User: How can a nanobody grip a site where helices and loops place greasy side chains beside charged ones and exposed backbone? The target is the ribonuclease P protein component from Actinomycetota.

Target sequence: MLTASNRLRSSAEFTATTRNGFRVAKTHLVAHFHLPSGASGPAKVGFTVSSAVGGSVVRHRVTRQLRAGCQGLVADLPAGSRLVVRALPAAAQASTSDLQDELRAVVCAVIAKSTAQ

Starting nanobody: EVQLLESGGGEVQPGGSLRLSCAASGFTVSSYQMSWYRQAPGKQREWVSVIPLSGFTDYAESVKGRFTISRDNAKNTLYLQMSSLRAEDTAVYYCVRKRQSNPDDPTAGKEYWGQGTLVTVKP

Structure prediction before any mutation:
Amino acid sequence: MLTASNRLRSSAEFTATTRNGFRVAKTHLVAHFHLPSGASGPAKVGFTVSSAVGGSVVRHRVTRQLRAGCQGLVADLPAGSRLVVRALPAAAQASTSDLQDELRAVVCAVIAKSTAQ
Amino acid sequence: EVQLLESGGGEVQPGGSLRLSCAASGFTVSSYQMSWYRQAPGKQREWVSVIPLSGFTDYAESVKGRFTISRDNAKNTLYLQMSSLRAEDTAVYYCVRKRQSNPDDPTAGKEYWGQGTLVTVKP
């Protein structure tokens, strides 16, 4: 499970990350990565799973899958950074391994493009 | 002192294979995000592959399916296995330790580059 210290919670932080972030699009999700100037502390990850993905049971399942998938990956995100992961409608039919593979690809893209931590 | 020493470059025919090695000293390879970059004559450096702390790898589209990044923790060495080589793969290849946050290591905030090893794919 993704620990509380690594969870992005503020609506303002979600908006800022999506607006200012570097975008990575995959089949089942879109991610936005932002490292704000002067930010410190642990990296934070937030998830957006709207009604376009499905009903309440499906949305909670997809959210759990995404949170679990990020737990082993947060160490590779720079300190102070923010990542917002938005589930696309296709996520409703994705396997746990499909989502895990895409989250891994997002993290690798962040490392490849990052010139500062 | 952090050092990265590449080897294994050389001349090869199209369709051939090479294995590049990057011997690391002054740090443990598995504790850092490691990457390969390349620079062809007259071109800008481009990213080739990465192996993050989590161990899951990724590749530039131009090399996906042909190149494999790996590491050998016992030898403290990063590898790039290259197969199905093409003329456009001709470049100097660099081993890179990416900067990252690690409060236990004062060098973690720095990016380190090897001197490079030349790969030439002959027509």
């Amino acid at each position: 499970m993704l620990t509380a210290s690594n969870r992005l919670r503020s609506s303002a932080e979600f908006t800022a990350t999506t607006r200012n972030g570097f975008r990575v699009a995959k089949t089942h999700l879109v991610a936005h990565f932002h490292l704000p100037s002067g930010a410190s502390g642990p990296a934070k990850v937030g998830f957006t799973v709207s009604s376009a993905v499905g009903g309440s049971v499906v949305r909670h399942r997809v959210t759990r899958q995404l949170r679990a998938g990020c737990q082993g990956l947060v160490a590779d995100l720079p300190a102070g950074s923010r990542l917002v992961v938005r589930a696309l409608p296709a996520a409703a039919q994705a396997s746990t391994s499909d989502l895990q593979d895409e989250l891994r690809a997002v993290v690798c893209a962040v490392i490849a493009k990052s010139t500062a931590q | 002192e952090v050092q990265l020493l590449e080897s294994g470059g050389g001349e090869v025919q199209p369709g051939g294979s090479l294995r590049l090695s990057c011997a690391a000293s002054g740090f443990t390879v598995s504790s850092y995000q490691m990457s390969w970059y390349r620079q062809a004559p007259g071109k800008q450096r481009e990213w080739v592959s990465v192996i993050p702390l989590s161990g899951f790898t990724d590749y530039a589209e131009s090399v996906k399916g042909r190149f494999t990044i790996s590491r050998d923790n016992a030898k403290n060495t990063l590898y790039l296995q290259m197969s199905s080589l093409r003329a456009e793969d001709t470049a100097v290849y660099y081993c890179v330790r990416k900067r990252q946050s690690n409060p236990d290591d004062p060098t973690a905030g720095k990016e380190y580059w090897g001197q490079g090893t030349l790969v030439t794919v002959k027509p």

Expert: It has to cover nonpolar surface while offering partners to the polar groups it takes away from water. All structures and binding outcomes here come from computation, not from measurement. Numbering runs sequentially along each chain, without an antibody scheme. Each step changes the parent, meaning the best design so far.

User: Assess whether L53I/S54T/F56G damages binding.

Expert: It does; predicted binding suffers, and the parent stays. In the parent's CDR2 loop, Leu53 and Ser54 hydrogen-bond to target Asp76, while Phe56 rests against target Leu73 and Arg104. The variant has no reliable modelled placement. Losing the aromatic ring is a plausible cost, but the three changes cannot be separated.

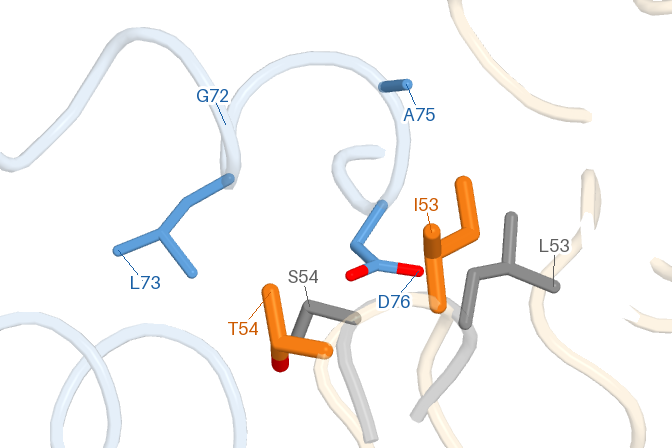
S54T and L53I beside target Leu73, Ala75 and Asp76, with old side chains gray, new ones orange and target residues blue. Only one of the repeated predictions is pictured each time, with dashes for its possible hydrogen bonds; a bond that most other predictions lack is treated as absent in the text.

User: Does K98R reduce affinity for the target?

Expert: Yes, predicted affinity decreases, so the change is dropped. Lys98, in the binder's CDR3, lies against target Ile111. Arginine keeps the charge, so its broader tip may be the difficulty, though the variant's pose is too uncertain to tell.

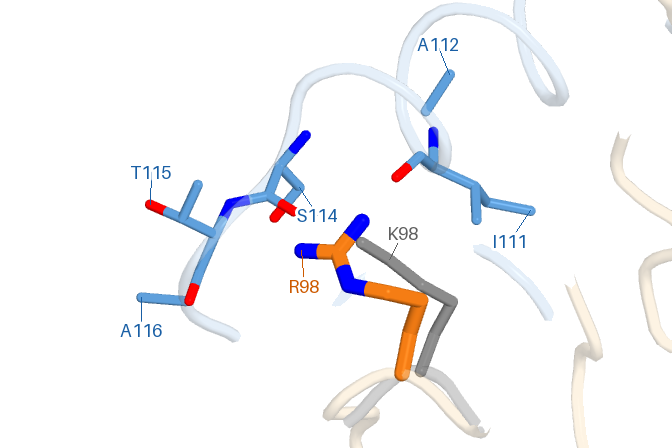
K98R laid onto the parent's pose, near target Ile111, Ser114 and Thr115.

User: Is it correct that P52Y outperforms the parent?

Expert: No, it is predicted to underperform. Pro52 in CDR2 sits against target Asp76, Cys108 and Ile111. No dependable pose emerges with tyrosine, whose large, rigid ring may not fit there. Proline stays.

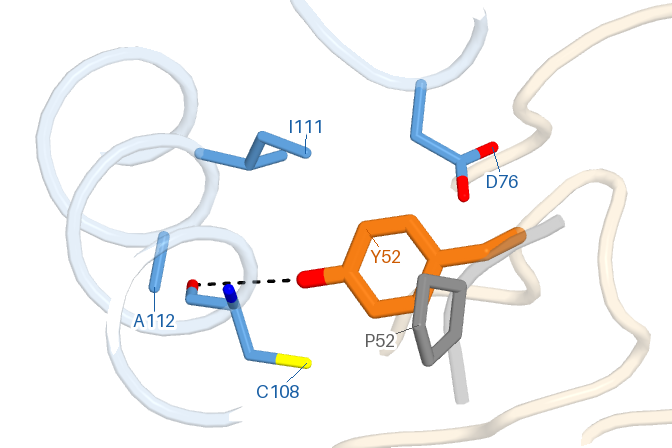
P52Y among target Asp76, Cys108 and Ile111.

User: Assess whether Q33P harms binding.

Expert: It doesn't; predicted binding improves, and this becomes the parent. Gln33 in CDR1 hydrogen-bonds to target Asp76 and touches Ile111. Proline simply nestles against both, and binder Glu111 gains contact with target Ala116. Several hydrogen bonds disappear, so a compact fit or a stiffer loop may be outweighing them.

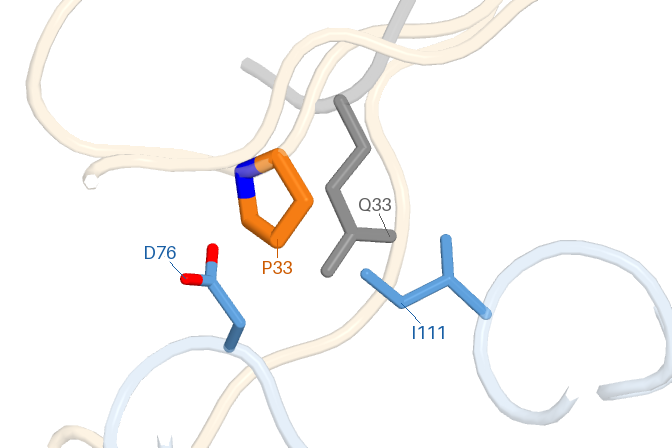
Q33P beside target Asp76 and Ile111.

User: Does K98E lower affinity?

Expert: No, computed affinity seems steady, and the parent keeps lysine. Binder Lys98 hydrogen-bonds to the backbone of target Ile111 and Ser114. Glutamate still touches Ile111 but bonds to target Thr115 instead. Binder Tyr37 and Trp113 also reach Thr115, while binder Arg99 loses its bond there, suggesting an even trade.

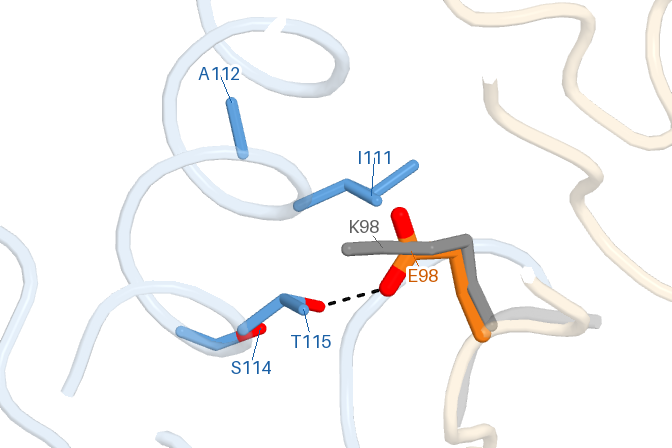
K98E near target Ile111, Ser114 and Thr115.

User: Would P33L/L53D/G109S bind better than the parent?

Expert: No, it is predicted to bind far worse and is set aside, with no trustworthy pose. Binder Pro33 and Leu53 both touch target Asp76, whereas Gly109 in CDR3 only grazes the target. An aspartate at 53 could repel Asp76, and leucine at 33 could crowd it, but neither is tested alone.

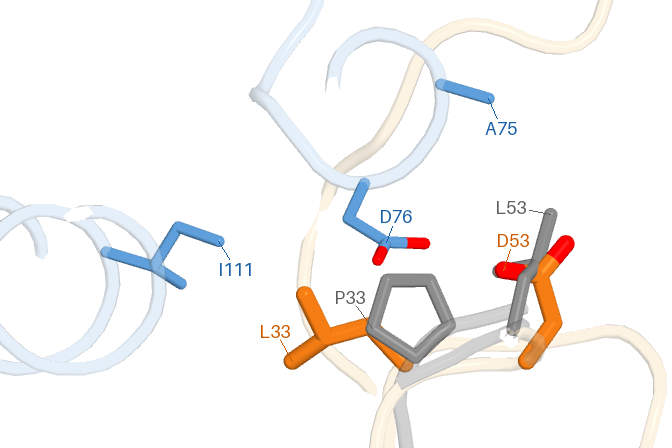
P33L and L53D near target Ala75, Asp76 and Ile111.

User: Assess whether S101N damages binding.

Expert: It doesn't; modelled binding is stable, and serine stays. Ser101 in CDR3 touches target Pro42 and hydrogen-bonds to the backbone of Ala43 and Leu77. Asparagine gives these up and leans on target Ala79. New contacts elsewhere, including binder Leu53 with target Ala75, may compensate.

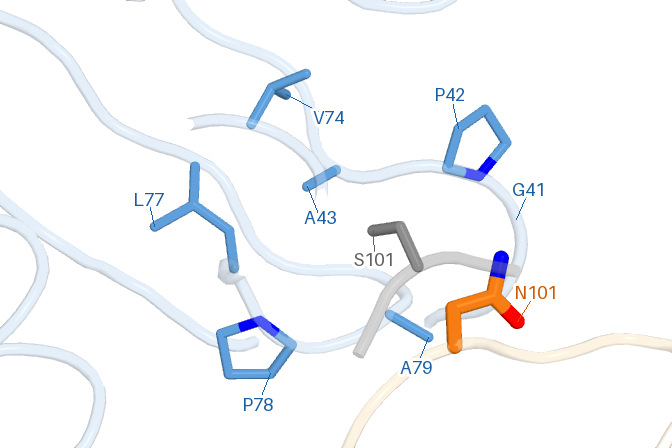
S101N among target Pro42, Ala43, Leu77 and Ala79.

User: Does S54I reduce affinity?

Expert: Yes, predicted affinity falls sharply, so the parent stands. Binder Ser54 only brushes target Gly72, Leu73 and Asp76 here, so lost contacts hardly explain it. The variant cannot be placed with confidence; perhaps a branched, greasy side chain lacks room.

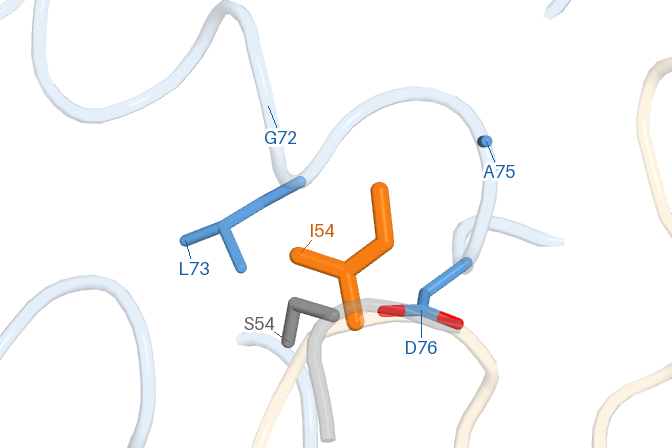
S54I beside target Gly72, Leu73 and Asp76.

User: Is it fair to say that E111Y outperforms the parent?

Expert: No, it underperforms in the prediction and is dropped. Binder Glu111, in CDR3, touches target Ala116 and hydrogen-bonds to its backbone. An aromatic ring may be unable to reproduce that arrangement, although the variant's contacts are unresolved.

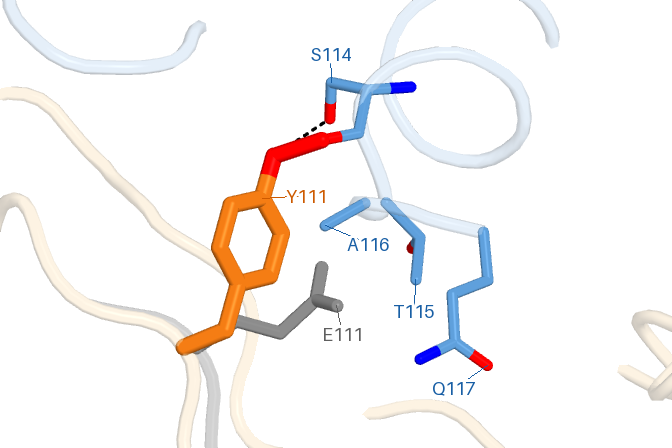
E111Y near target Thr115, Ala116 and Gln117.

User: Assess whether L53R weakens binding.

Expert: It doesn't; computed binding improves, and arginine is carried forward. Binder residue 53 keeps its backbone hydrogen bond to target Asp76, but now lies against Ala75 and bonds to that residue's backbone. Binder Ser54 regains a bond to Asp76, and Phe56 reaches target Val107. A long hydrogen-bond donor plausibly suits this acidic helix end.

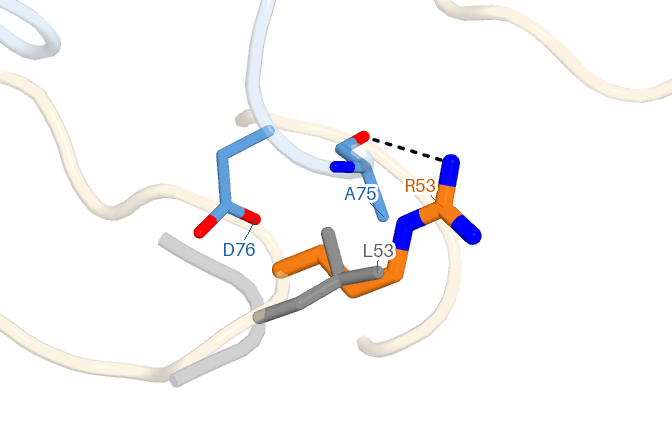
L53R beside target Ala75 and Asp76.

User: Does F56E cost affinity?

Expert: Yes, predicted affinity drops steeply, and phenylalanine stays. Binder Phe56 covers target Leu73, Arg104, Val107 and Cys108. Glutamate yields no credible pose despite the nearby arginine, suggesting that this mostly nonpolar patch needs covering more than it needs a countercharge.

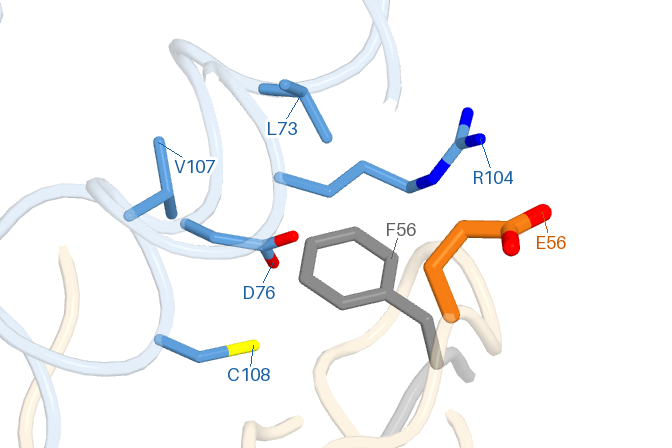
F56E among target Leu73, Arg104, Val107 and Cys108.

User: Is V50T/S54K/E111A a better binder than the parent?

Expert: No, it is predicted to be far worse and is discarded. In the parent, Val50 touches target Cys108 and Ile111, Ser54 hydrogen-bonds to target Gly72 and Asp76, and Glu111 meets target Thr115. The variant has no settled placement. Enlarging residue 54 echoes S54I, but either other change could contribute.

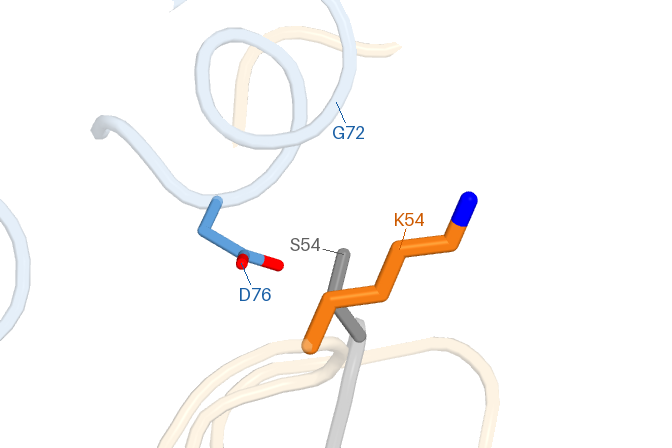
S54K beside target Gly72 and Asp76.

User: Assess whether S54Y/T57M/D58V damages binding.

Expert: It does; predicted binding suffers greatly, and the parent is retained. The changes replace binder Ser54, with its hydrogen bonds, and Asp58, which rests on target Cys108; binder Thr57 has no consistent contact. Crowding at 54 is again plausible, but with three changes and an uncertain pose, that remains an inference.

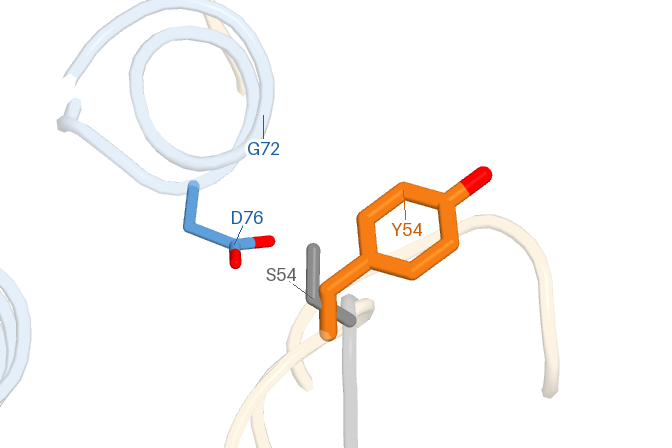
S54Y beside target Gly72 and Asp76.

User: Does P52L reduce affinity?

Expert: No, predicted affinity increases, making this the parent. Leucine keeps proline's contacts with target Asp76 and Cys108 and reaches Val107 in place of Ile111. Binder Tyr37 gains a bond to the backbone of target Ile111, although Ser54 loses its bonds to Asp76. A flexible aliphatic side chain may settle against this helix where tyrosine cannot.

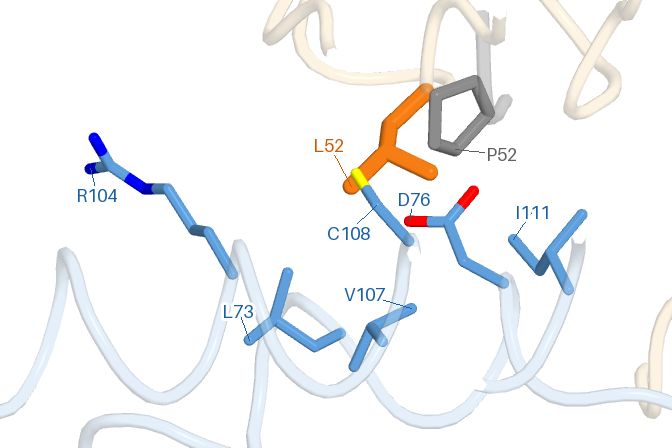
P52L among target Asp76, Val107, Cys108 and Ile111.

User: Is it correct that R53I outperforms the parent?

Expert: No, predicted performance is on par, so arginine stays. In this parent, Arg53 forms a salt bridge with target Asp76. Isoleucine loses it but keeps the backbone hydrogen bond and adds contact with target Ala75. The positive charge therefore looks dispensable here.

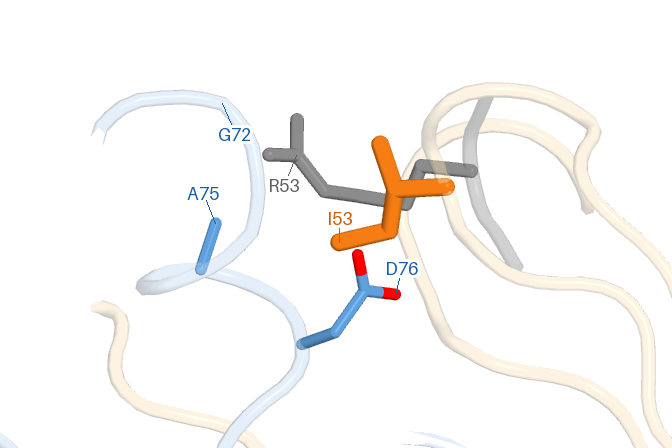
R53I near target Gly72, Ala75 and Asp76.

User: Assess whether R99L harms binding.

Expert: It does; modelled binding suffers, and the change is dropped. Leucine in CDR3 keeps arginine's contact with target Pro78 and adds Ala116. However, binder Tyr37 loses its bond to target Ile111, and Ser101 loses contact with target Pro42 and Ala43. Those losses may outweigh the local gain.

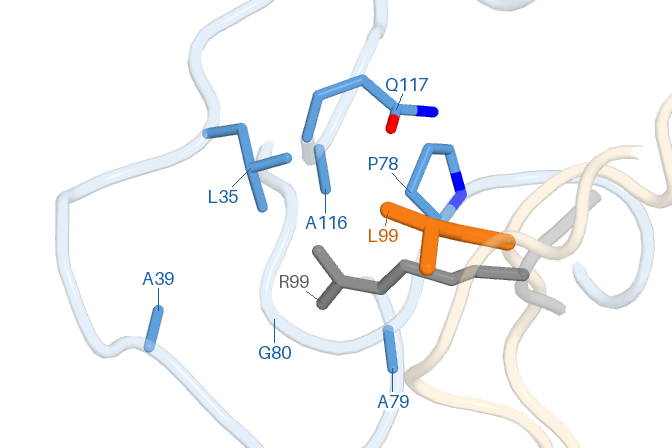
R99L near target Pro78, Ala79 and Ala116.

User: Does K98E reduce the affinity of the present parent?

Expert: No, computed affinity increases, and the change is kept. Glutamate again trades lysine's bond to the backbone of target Ile111 for one to Thr115, whose hydroxyl can donate to a carboxylate. Binder Tyr37 loses its bond to Ile111, but Arg99 now gains bonds to target Ser114. That gain may explain why a previously neutral change helps in this setting.

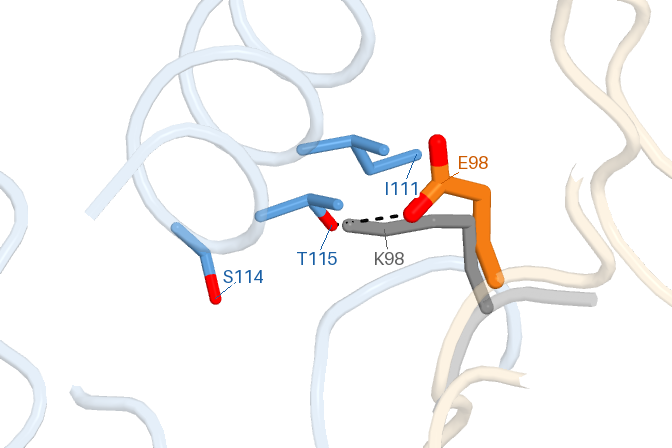
K98E beside target Ile111, Ser114 and Thr115.

User: Is it correct that R53L/R99N/Q100G outperforms the parent?

Expert: Yes, it is predicted to, and it becomes the parent. Binder Leu53 gives up the salt bridge with target Asp76 but retains the backbone bond. Asn99 loses arginine's bonds to target Ser114, stays against Pro78 and pairs backbone to backbone with Ala79. Binder residue 100 only skims the target before and after. Glycine might help the loop bend into that pairing, but no single change can be credited.

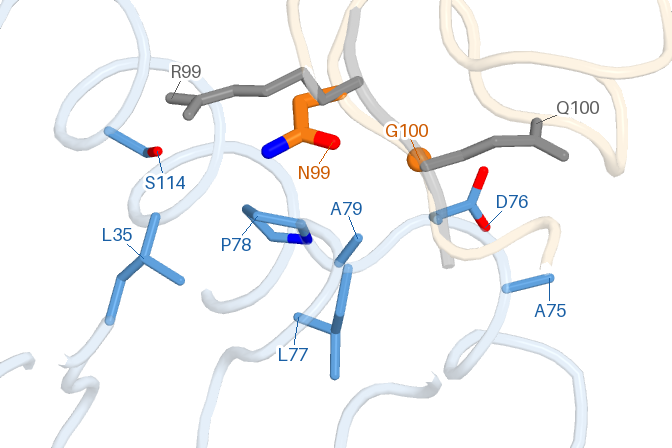
R99N and Q100G near target Leu77, Pro78, Ala79 and Ser114.

User: Which design is best overall?

Expert: The one carrying Q33P/P52L/K98E/R99N/Q100G, with residue 53 back at leucine. It is predicted to bind far better than the start, and its interface is modelled with confidence.

Its sequence: EVQLLESGGGEVQPGGSLRLSCAASGFTVSSYPMSWYRQAPGKQREWVSVILLSGFTDYAESVKGRFTISRDNAKNTLYLQMSSLRAEDTAVYYCVRENGSNPDDPTAGKEYWGQGTLVTVKP

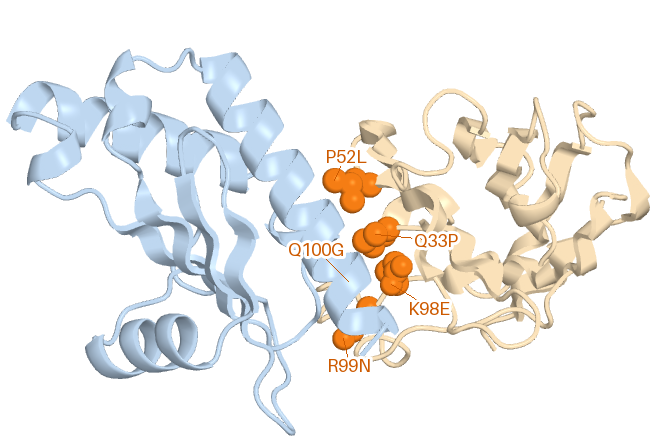
The whole final complex, with the target pale blue, the binder pale orange and side chains that differ from the start as orange spheres.

User: What does this target want from a binder?

Expert: The predictions favor nonpolar cover for the target helix bearing Val107, Cys108, Ile111 and Ala112. On the binder, that means compact Pro33, aliphatic Val50 and Leu52, and aromatic Trp47 and Phe56, with single changes supporting the choices at 33, 52 and 56. Binder residue 53 bonds to target Asp76 through its backbone, and leucine, arginine or isoleucine can serve, depending on the surroundings.

Around that core, they favor polar partners in CDR3: Glu98 for target Thr115, in a suitable background, and Asn99 and Ser101 for backbone pairing with target Ala79, Leu77 and Ala75. Binder Tyr37, Glu111 and Trp113 also gather around Thr115.

They favor keeping a small serine at binder position 54, since every variant enlarging it fares worse, though only isoleucine is tested alone. They disfavor tyrosine at 52 or 111, glutamate at 56, arginine at 98 and leucine at 99. Throughout, fit appears to matter more than simply adding hydrogen bonds or charge pairs.